Swaps on an antibody Fv against a carboxymuconolactone decarboxylase-like protein

The target is a carboxymuconolactone decarboxylase-like domain-containing protein from Bacteria; the sequence shown may be one domain of it. The family takes its name from an enzyme that helps bacteria break down aromatic compounds.

Target sequence: MKLAEVAPEYYKAWFEAEKAIRRGPLNPVVRELVKIRASQINGCVYCIDLHTTDARLAGETEKRIYQLDAWRESALYDDTERAALAYAEAVTKLGEHGVSDEIWAEVEKHFDEGARAGLVAVTAMINLWNRIGVPLRMQPEVG

The binder is an antibody Fv, a VH domain paired with a VL domain. Residues are numbered sequentially along each chain, not by an antibody scheme.

Starting design: VH: QVQLQQPGAELVKPGASVKLSCKASGYTFNRFYIHWVKQRPGHGLEWIGEIFLFIDLLNYNEKIQKKATLTADKSSSTAFMQLSSLTSEDSAVYYCARSGGQDIMDVWGAGTTVTVSS VL: DILLTQSPAILSVSPGERVSFSCRASQSSGYLLHWYQQRTNGSPRLLIKYISQRASGIPSRFSGSGSGTDFTLSINSVESEDIANYYCQQPSYGQITFGSGTKLEIK

A model of the two together, with the target as the first chain:
């Protein structure tokens, strides 16, 4: 099933939300890291391809993309990025403890109110896209 | 190579309509916008609007009187802008430009010069 | 709505001089500020993205800086090929805005 063809009005509403998040105050480097990381955890090949491409267009390096799965061990990410990645992983997995007060405190330390709202929104939104792309077995465009 | 192809010139009469084309090649459309930008002689750049070619998601500049209708044909990889009720103030170069998820207009067409003459 | 004011309208400098272009936004949108060059009779081309990142193929003499609402494009040693109009651009939620432009002339 090609959901965008069957129900284009759902996609239009979702892309309006996506546009508002993208054009909001969250640092676009952080935004793309969050999208890639959540997509890796959820195994969404379509979303991984799309967002690694977007990250490169925004100036992201190959090493930072390559090492993102191991960001906790890597020295390539600053404390602001690490706070966002910890948040994104916790929201994506939503384990027994959800998003801990410690994780949220690091988010508050590094992001003002507008940027925090952007981080909350983008993390939720990428998980929505992953939950569309994976079950429908969406594949990247060739070429 | 990534390209946006636009016809060079259009001569039209006041009150008429014109449909400008922007044909894309060398990339896939599923995550790209086409923007339209007006430039009157001696003036700066004015954003008219955008279309997301995947689902025809439209957005227009709210600050200007709407004269443009944006459409696309996915099968020909072509975006269109129809300008209606033309006056001499619509004489301008009209550029198309693409952007991805970063809102960076990284590829521009050469522009179409529209001349509205009585 | 965002208004981008560029100053001055015209810059006249000698070859080899350093020049700076000012762009002032009416509202901050974080890191979303880009610069374009348009040579006479040419289409715009991307110079600087996200305040300070040079686009592919842009010479190192071009640099960008700024934060909040105040942004600067700089050329550290002007060359004759740099004669052009320079525009800043800022997307904001549902709209995209270009600055008023600055023309660079060589004395």
């Amino acid at each position: 099933m090609k959901l965008a063809e069957v129900a284009p009005e759902y996609y239009k509403a979702w892309f309006e939300a996506e546009k508002a998040i993208r054009r909001g105050p969250l640092n676009p480097v952080v935004r793309e890291l969050v999208k890639i990381r959540a997509s890796q955890i959820n195994g969404c090949v379509y979303c991984i391809d799309l967002h690694t491409t977007d990250a490169r267009l925004a100036g992201e390096t190959e090493k930072r993309i390559y090492q993102l799965d191991a960001w906790r061990e890597s020295a390539l990410y600053d404390d602001t990025e690490r706070a966002a990645l910890a948040y994104a992983e916790a929201v994506t997995k939503l384990g027994e403890h959800g998003v801990s007060d410690e994780i949220w405190a690091e988010v508050e330390k590094h992001f003002d109110e507008g940027a925090r709202a952007g981080l909350v929104a983008v993390t939720a939104m990428i998980n929505l896209w992953n939950r569309i792309g994976v079950p429908l077995r969406m594949q990247p465009e060739v070429g | 190579q990534v390209q946006l192809q636009q016809p060079g010139a259009e001569l039209v009469k006041p009150g008429a309509s014109v449909k400008l084309s922007c044909k894309a090649s060398g990339y896939t459309f599923n995550r790209f916008y086409i923007h339209w930008v007006k430039q009157r002689p001696g003036h700066g750049l004015e954003w008219i609007g955008e279309i997301f070619l995947f689902i025809d998601l439209l957005n227009y500049n709210e600050k200007i009187q709407k004269k443009a209708t944006l459409t696309a044909d996915k099968s020909s990889s072509t975006a269109f802008m129809q300008l209606s009720s033309l006056t001499s103030e619509d004489s301008a170069v009209y550029y198309c430009a693409r952007s991805g998820g970063q809102d960076i207009m990284d590829v521009w067409g050469a522009g179409t010069t529209v001349t509205v003459s009585s | 709505d965002i208004l981008l004011t560029q100053s001055p309208a015209i810059l006249s400098v000698s070859p080899g001089e350093r020049v700076s272009f000012s762009c002032r936004a009416s509202q901050s949108s974080g890191y979303l500020l880009h610069w374009y060059q348009q040579r006479t009779n040419g289409s715009p081309r991307l110079l600087i993205k996200y305040i300070s990142q040079r686009a592919s193929g842009i010479p190192s003499r071009f640099s960008g800086s700024g934060s909040g609402t105040d942004f600067t494009l700089s050329i550290n040693s002007v060359e004759s090929e740099d004669i052009a109009n320079y525009y800043c651009q800022q997307p904001s939620y549902g709209q995209i805005t270009f600055g008023s432009g600055t023309k660079l002339e060589i004395k």

The site lies mostly on helices, with a loop around target Gly24 to Asn27 and a further loop residue, Glu141. It mixes three kinds of surface. One is strongly basic, with Lys12, Lys19, Arg22, Arg23 and Arg31. One is greasy, with Ala4, Tyr11 and Phe15. The third is the turn from Pro25 to Pro28, with Ala58 nearby. In the starting design, VH Glu50 and VH Asp103 form salt bridges to the basic patch, VH Phe52, Phe54, Ile55 and Leu57 cover the greasy one, and VL Tyr31 and Tyr50 lie against the turn.

Everything here is computed, not measured: a model predicts each structure, and its estimate of the interface decides how each variant ranks. Each variant is compared with the reference, the best design so far, which at first is the starting design.

The first variant carries three swaps: VH Asn30Met and VH Arg31Ile in CDR-H1, and VL Tyr93Asp in CDR-L3. In the reference, VH Asn30 grazes target Glu141, VH Arg31 lies against Tyr46, and VL Tyr93 covers Ala20. The variant ranks worse, so the reference stays. Met30 and Asp93 find no steady partner, and Ile31 only grazes Tyr46 and Leu50. Elsewhere, VH Glu50 loses its salt bridge with Lys19 and VH Phe54 leaves Phe15. Losing a charge pair and an aromatic contact probably hurts, though the three swaps can't be separated.

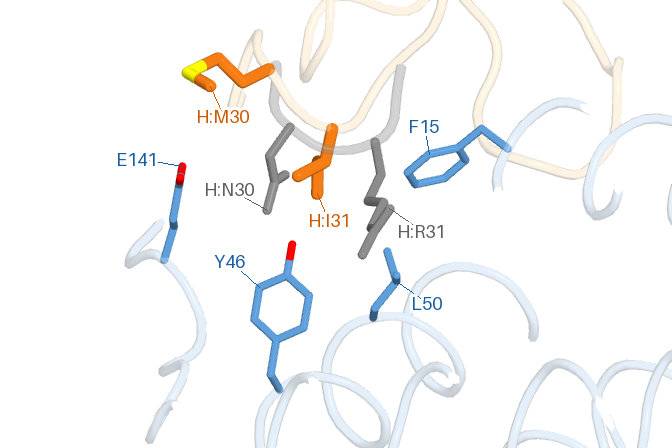
VH Arg31Ile and VH Asn30Met near target Phe15, Tyr46, Leu50 and Glu141, with the old side chains gray, the new ones orange and the target's residues blue. Each close-up shows one of several predicted models, with close polar atoms joined by dashes; the text follows the consensus of the predictions, so the two can differ.

Next come VH Tyr33Ile in CDR-H1, VL Leu32Phe in CDR-L1 and VL Gln53Glu in CDR-L2. The old VH Tyr33 touches target Arg22 lightly, VL Leu32 sits on Arg23, and VL Gln53 skims Ala58 and Gly59. Again the result ranks worse and nothing is carried forward. Phe32 shifts its packing from Arg23 to Pro28, while Ile33 and Glu53 make only light contacts. VH Glu50 again loses Lys19, and VH Phe54 loses Ala4. New contacts from VH Arg31 to Asp49 and VH Phe52 to Lys19 evidently don't make up for this.

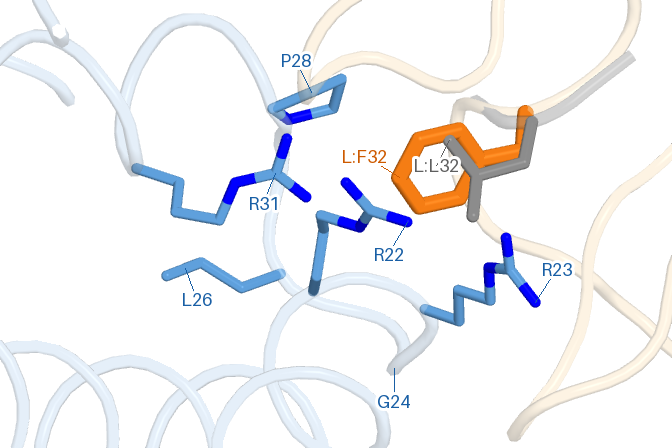
VL Leu32Phe beside target Arg22, Arg23, Gly24, Leu26, Pro28 and Arg31.

Another variant returns to CDR-H1 with VH Asn30Tyr and VH Arg31Val. As before, the old pair touches target Glu141 lightly and Tyr46 more firmly. This one also ranks worse than the reference, which is kept. Tyr30 still only skims Glu141, and Val31 has no steady contact. VH Phe54 loses both Ala4 and Phe15, so weaker cover of the greasy patch is a likely part of the cost.

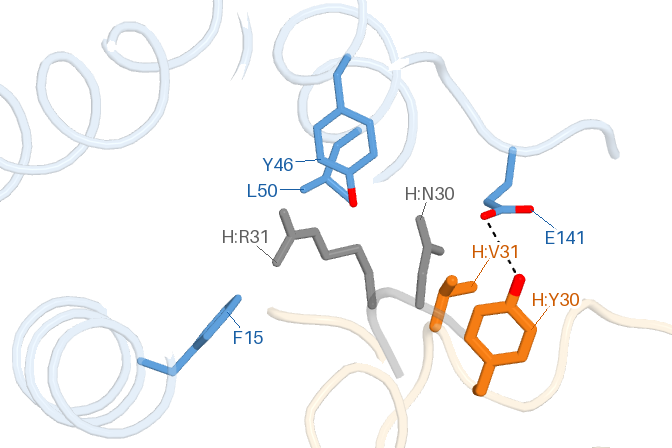
VH Arg31Val and VH Asn30Tyr near target Phe15, Tyr46, Leu50 and Glu141.

The light chain is next, with VL Ser29Ile in CDR-L1 and VL Gly94Tyr in CDR-L3. Ser29 brushes target Gly24, and Gly94 brushes Arg23. The variant ranks about the same as the reference, and the swaps are not adopted. Neither new side chain holds a steady contact. Their neighbors do change: the backbone of VL Ser92 hydrogen-bonds to Arg23, and VL Tyr93 hydrogen-bonds to Glu16 and packs against Lys19. Against that, VH Arg31 leaves Tyr46 and VL Pro91 leaves Arg23, so the gains and losses may roughly cancel.

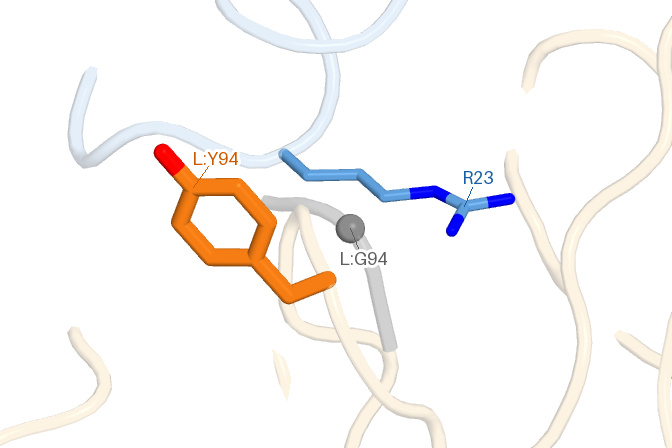
VL Gly94Tyr beside target Arg23.

Now VH Tyr33Arg in CDR-H1 is paired with VL Tyr50Trp in CDR-L2. VH Tyr33 lightly touches target Arg22; VL Tyr50 rests on Pro28 and Ala58. The pair ranks far worse, and the reference stands. Trp50 keeps both old contacts and adds Val29, but Arg33 places a positive charge close to Arg22. Repulsion between like charges is a plausible cause, though Trp50 is not cleared, since the two were not tried apart. VH Glu50 also loses Lys19 once more.

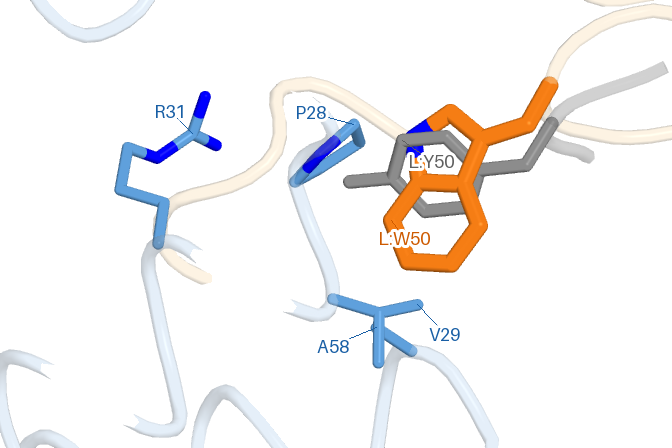
VL Tyr50Trp beside target Pro28, Val29, Arg31 and Ala58.

The following variant combines VH Asp103Asn in CDR-H3 with VL Ser29Arg in CDR-L1. VH Asp103 packs against target Arg22 and Arg23 and forms salt bridges with both, whereas VL Ser29 only brushes Gly24. The outcome ranks far worse, with no change to the reference. The model no longer places the binder with confidence, so new contacts can't be read. Asn is close to Asp in size but has no charge, so losing the pairing with two arginines is the likely problem, with some doubt because of Arg29.

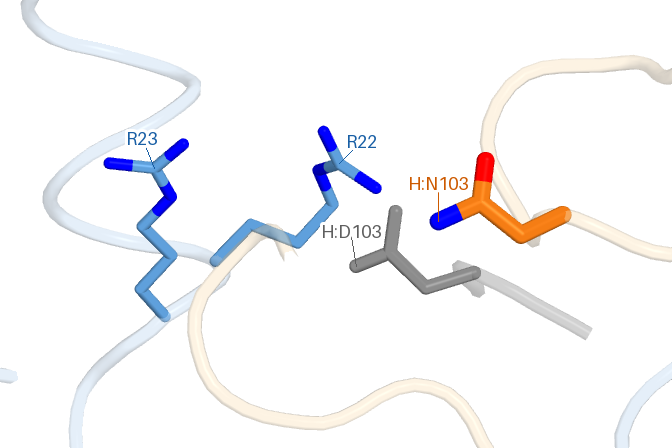
VH Asp103Asn beside target Arg22 and Arg23.

Three swaps come together here: VH Arg31Leu, VH Leu57Tyr in CDR-H2, and VL Tyr31Val in CDR-L1. The old residues lie, in turn, on target Tyr46; on Lys12, Phe15 and Glu16; and on Asn27 and Pro28. Ranking worse, the variant is set aside. Leu31 moves to Leu50, Tyr57 keeps Phe15 and gains Lys19 but drops Lys12 and Glu16, and Val31 keeps only Pro28. VH Glu50 loses its salt bridge with Arg23, and VH Phe54 trades Ala4 and Tyr11 for Tyr46. The smaller, non-aromatic Val probably covers the turn less well, but it can't be singled out.

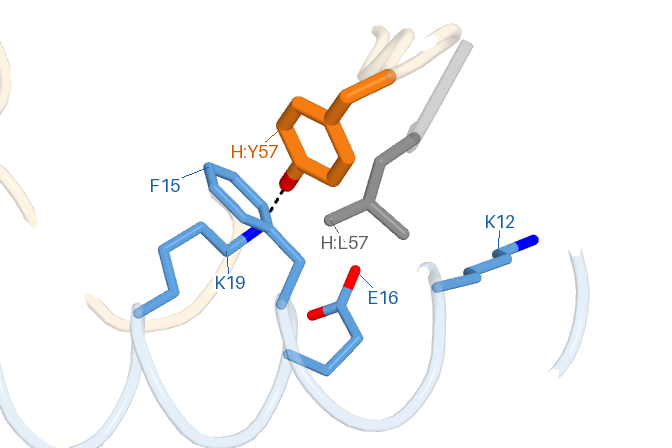
VH Leu57Tyr beside target Lys12, Phe15, Glu16 and Lys19.

VH Arg31Lys is then joined with VH Phe52Leu in CDR-H2. Arg31 packs on target Tyr46 and Phe52 on Phe15. Compared with the reference, which remains in place, this variant ranks worse. Yet Lys31 gains a salt bridge with Asp49 and packs on Glu141, and Leu52 still reaches Phe15. The losses are VH Glu50 to Lys19 and VH Leu57 to Lys12. An added salt bridge at the edge seems not to repay one lost from the basic patch.

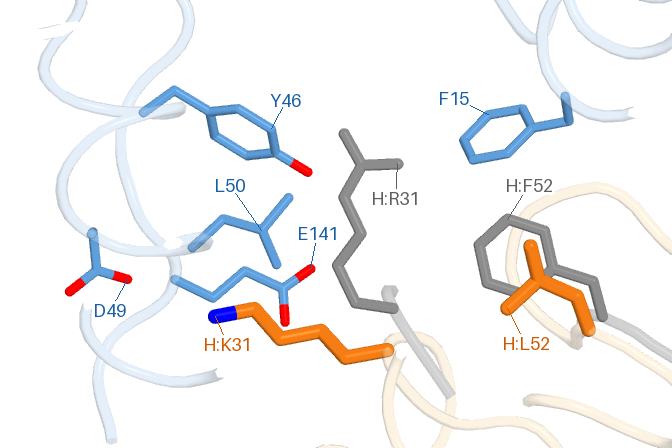
VH Arg31Lys and VH Phe52Leu near target Phe15, Tyr46, Asp49, Leu50 and Glu141.

In the light chain, VL Gly30Tyr in CDR-L1 goes with VL Tyr93Ser in CDR-L3. Gly30 barely reaches target Pro25, and Tyr93 covers Ala20. There is little to separate the result from the reference: it ranks about the same, and neither swap is kept. Tyr30 now packs on Pro25, while Ser93 only skims Arg23. A ring gained against proline may offset the ring lost at position 93.

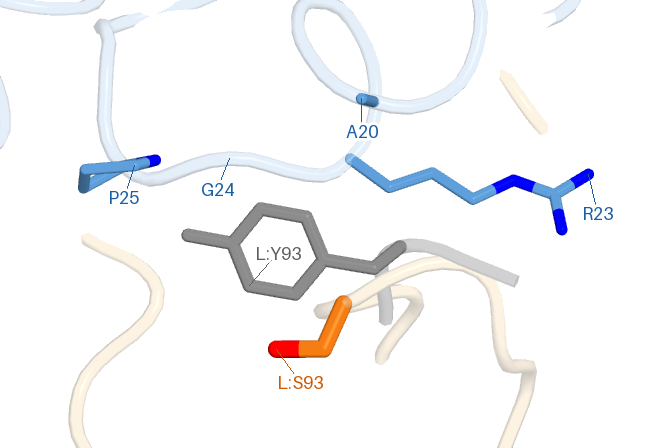
VL Tyr93Ser near target Ala20, Arg23, Gly24 and Pro25.

VH Asp103Leu is tested alongside VL Tyr31Leu. As described, Asp103 pairs with target Arg22 and Arg23, and Tyr31 packs on Asn27 and Pro28. This variant ranks far worse and is dropped. Once more the predicted placement is too uncertain to give contacts. A greasy side chain can't replace a negative charge between arginines, which is the likeliest reason, but the loss of the VL tyrosine may add to it.

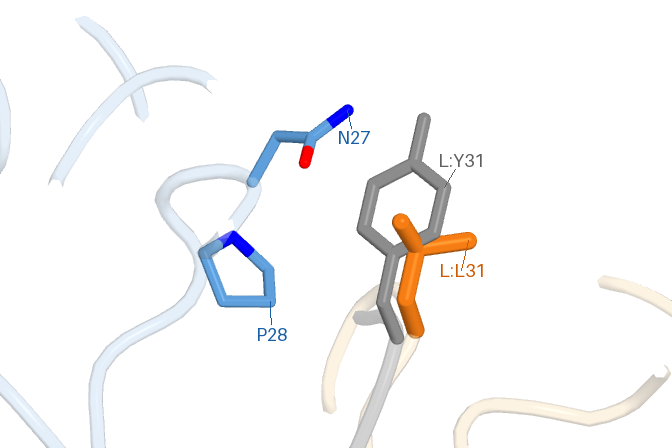
VL Tyr31Leu beside target Asn27 and Pro28.

Two glycines change in the next variant: VL Gly30His in CDR-L1 and VL Gly94Asn in CDR-L3. They barely touch target Pro25 and Arg23, respectively. The variant ranks better and becomes the new reference, carrying both swaps. His30 packs on Pro25, while Asn94 has no steady contact. VL Ser92 and Tyr93 gain the same contacts to Arg23, Glu16 and Lys19 seen with Ser29Ile and Gly94Tyr, and VH Gln102 loses hydrogen bonds to Arg31 and Glu32. Since similar gains came earlier without a better rank, the contacts don't fully explain this one.

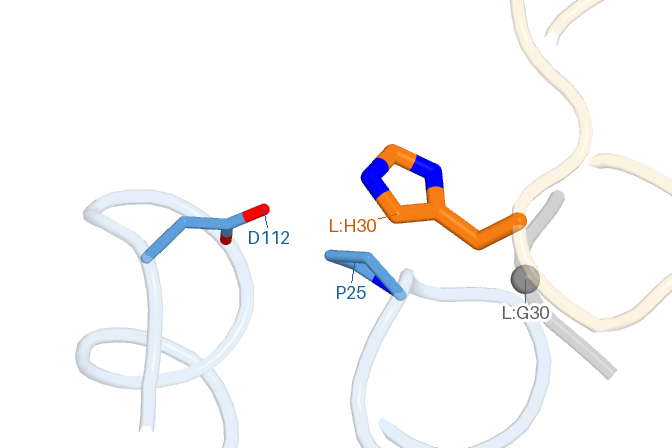
VL Gly30His near target Pro25 and Asp112.

On this new reference, VH Phe32Tyr in CDR-H1 is combined with VL Leu32Asn in CDR-L1. VH Phe32 has no steady target contact; VL Leu32 packs on target Arg23. The combination ranks better, so both swaps join the reference. VH Tyr32 still touches nothing steadily, but VL Asn32 hydrogen-bonds to the backbone of Gly24. A polar side chain probably suits this exposed backbone better than a greasy one. VH Arg31 also gains a hydrogen bond to Tyr46 and packing on Glu141, though VH Leu57 leaves Phe15.

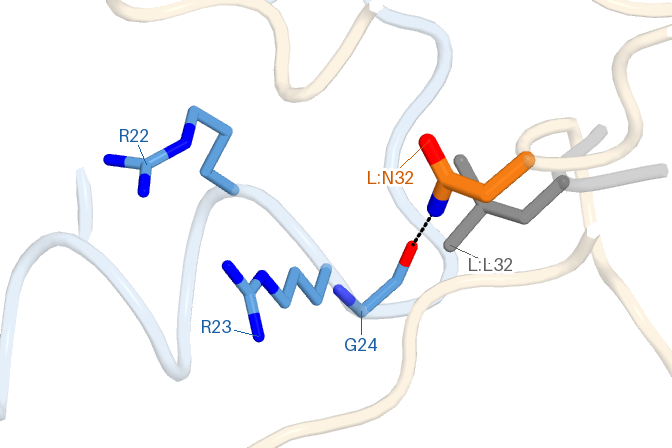
VL Leu32Asn beside target Arg22, Arg23 and Gly24.

From there, one variant makes VH Arg31Lys, VL Tyr31Arg and VL Ile96Leu in CDR-L3. VH Arg31 now contacts target Tyr46 and has a salt bridge with Glu141, VL Tyr31 packs on Leu26, Asn27 and Pro28, and VL Ile96 grazes Arg23. It ranks worse, leaving the reference as it was. Lys31 keeps only packing on Glu141, Arg31 in VL loses Leu26, and Leu96 grazes Arg23 just as Ile did. VH Glu50 loses Lys19 again. Replacing the VL aromatic ring with a charged chain probably costs something at this turn.

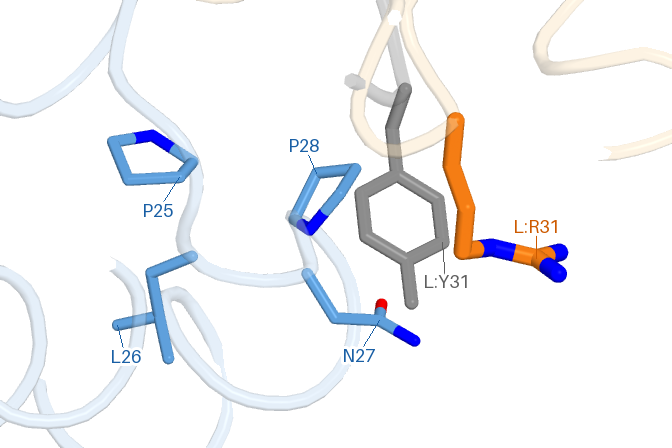
VL Tyr31Arg beside target Pro25, Leu26, Asn27 and Pro28.

One more variant joins VH Arg31Asn with VL Gln53Val in CDR-L2 and VL Pro91Val in CDR-L3. VH Arg31 has the Tyr46 and Glu141 contacts just described, VL Gln53 hydrogen-bonds to the backbone of target Ala58, and VL Pro91 packs on Arg23. The variant ranks better, and all three swaps are kept. Asn31 gives up Tyr46 but hydrogen-bonds to Glu141, Val53 packs on Ala58, and Val91 stays on Arg23. VL Asn32 also gains a hydrogen bond to the backbone of Arg23. Val against Ala58 is a sensible greasy match, but no swap here can claim the gain alone.

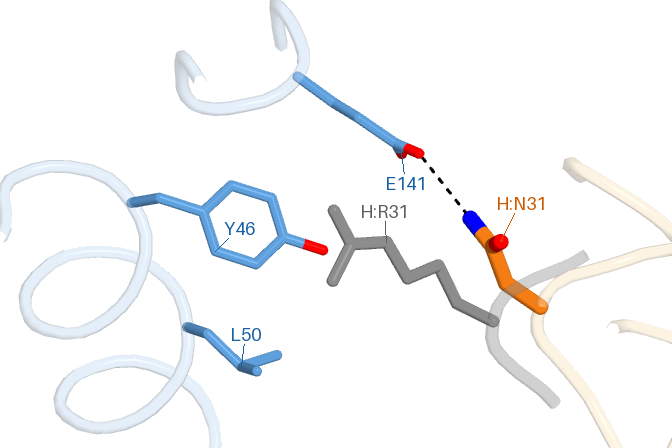
VH Arg31Asn near target Tyr46, Leu50 and Glu141.

This last reference is the best design overall, and it ranks far better than the starting design. It differs by VH Arg31Asn and Phe32Tyr, and by VL Gly30His, Leu32Asn, Gln53Val, Pro91Val and Gly94Asn. Its interface is predicted with confidence.

Final design: VH: QVQLQQPGAELVKPGASVKLSCKASGYTFNNYYIHWVKQRPGHGLEWIGEIFLFIDLLNYNEKIQKKATLTADKSSSTAFMQLSSLTSEDSAVYYCARSGGQDIMDVWGAGTTVTVSS VL: DILLTQSPAILSVSPGERVSFSCRASQSSHYNLHWYQQRTNGSPRLLIKYISVRASGIPSRFSGSGSGTDFTLSINSVESEDIANYYCQQVSYNQITFGSGTKLEIK

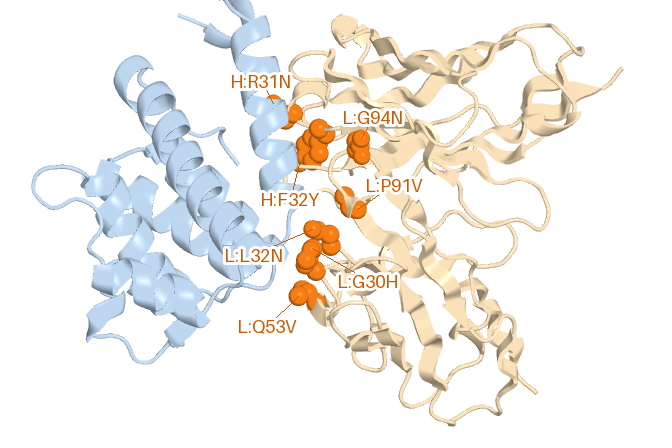
The whole final complex, with the target pale blue, the binder pale orange, and the side chains that differ from the start shown as orange spheres.

What does this target want from a binder? The predictions favor negative charge on the basic patch first. VH Asp103 faces Arg22 and Arg23, and both variants that remove its charge rank far worse, though each carries a second swap. VH Glu50 was never swapped, but every variant in which it loses Lys19 or Arg23 ranks worse or far worse. Avoid positive charge at VH 33, beside Arg22; Tyr there ends up hydrogen-bonded to that arginine.

The greasy patch favors large hydrophobic side chains at VH 52, 54, 55 and 57. Variants in which Phe54 loses contact with Ala4, Tyr11 or Phe15 all rank worse. Leu at 52 and Tyr at 57 appear only in losing combinations, so the case for Phe and Leu there is suggestive.

At the turn, the predictions favor an aromatic residue at VL 31: Val, Leu and Arg all appear in variants that rank worse or far worse, always with other swaps. VL 32 favors a small polar residue that can reach backbone, with Asn ahead of Leu and Phe in the combinations tried. His at VL 30 and Val at VL 53 fit the winning combinations, without proof that either acts alone. At VH 31, near Glu141, Ile, Val, Leu and Lys all fall in losing variants and Asn in a winning one, which hints at a compact polar residue. The broad lesson is to protect the charge pairs and the greasy core first, then tune the edges.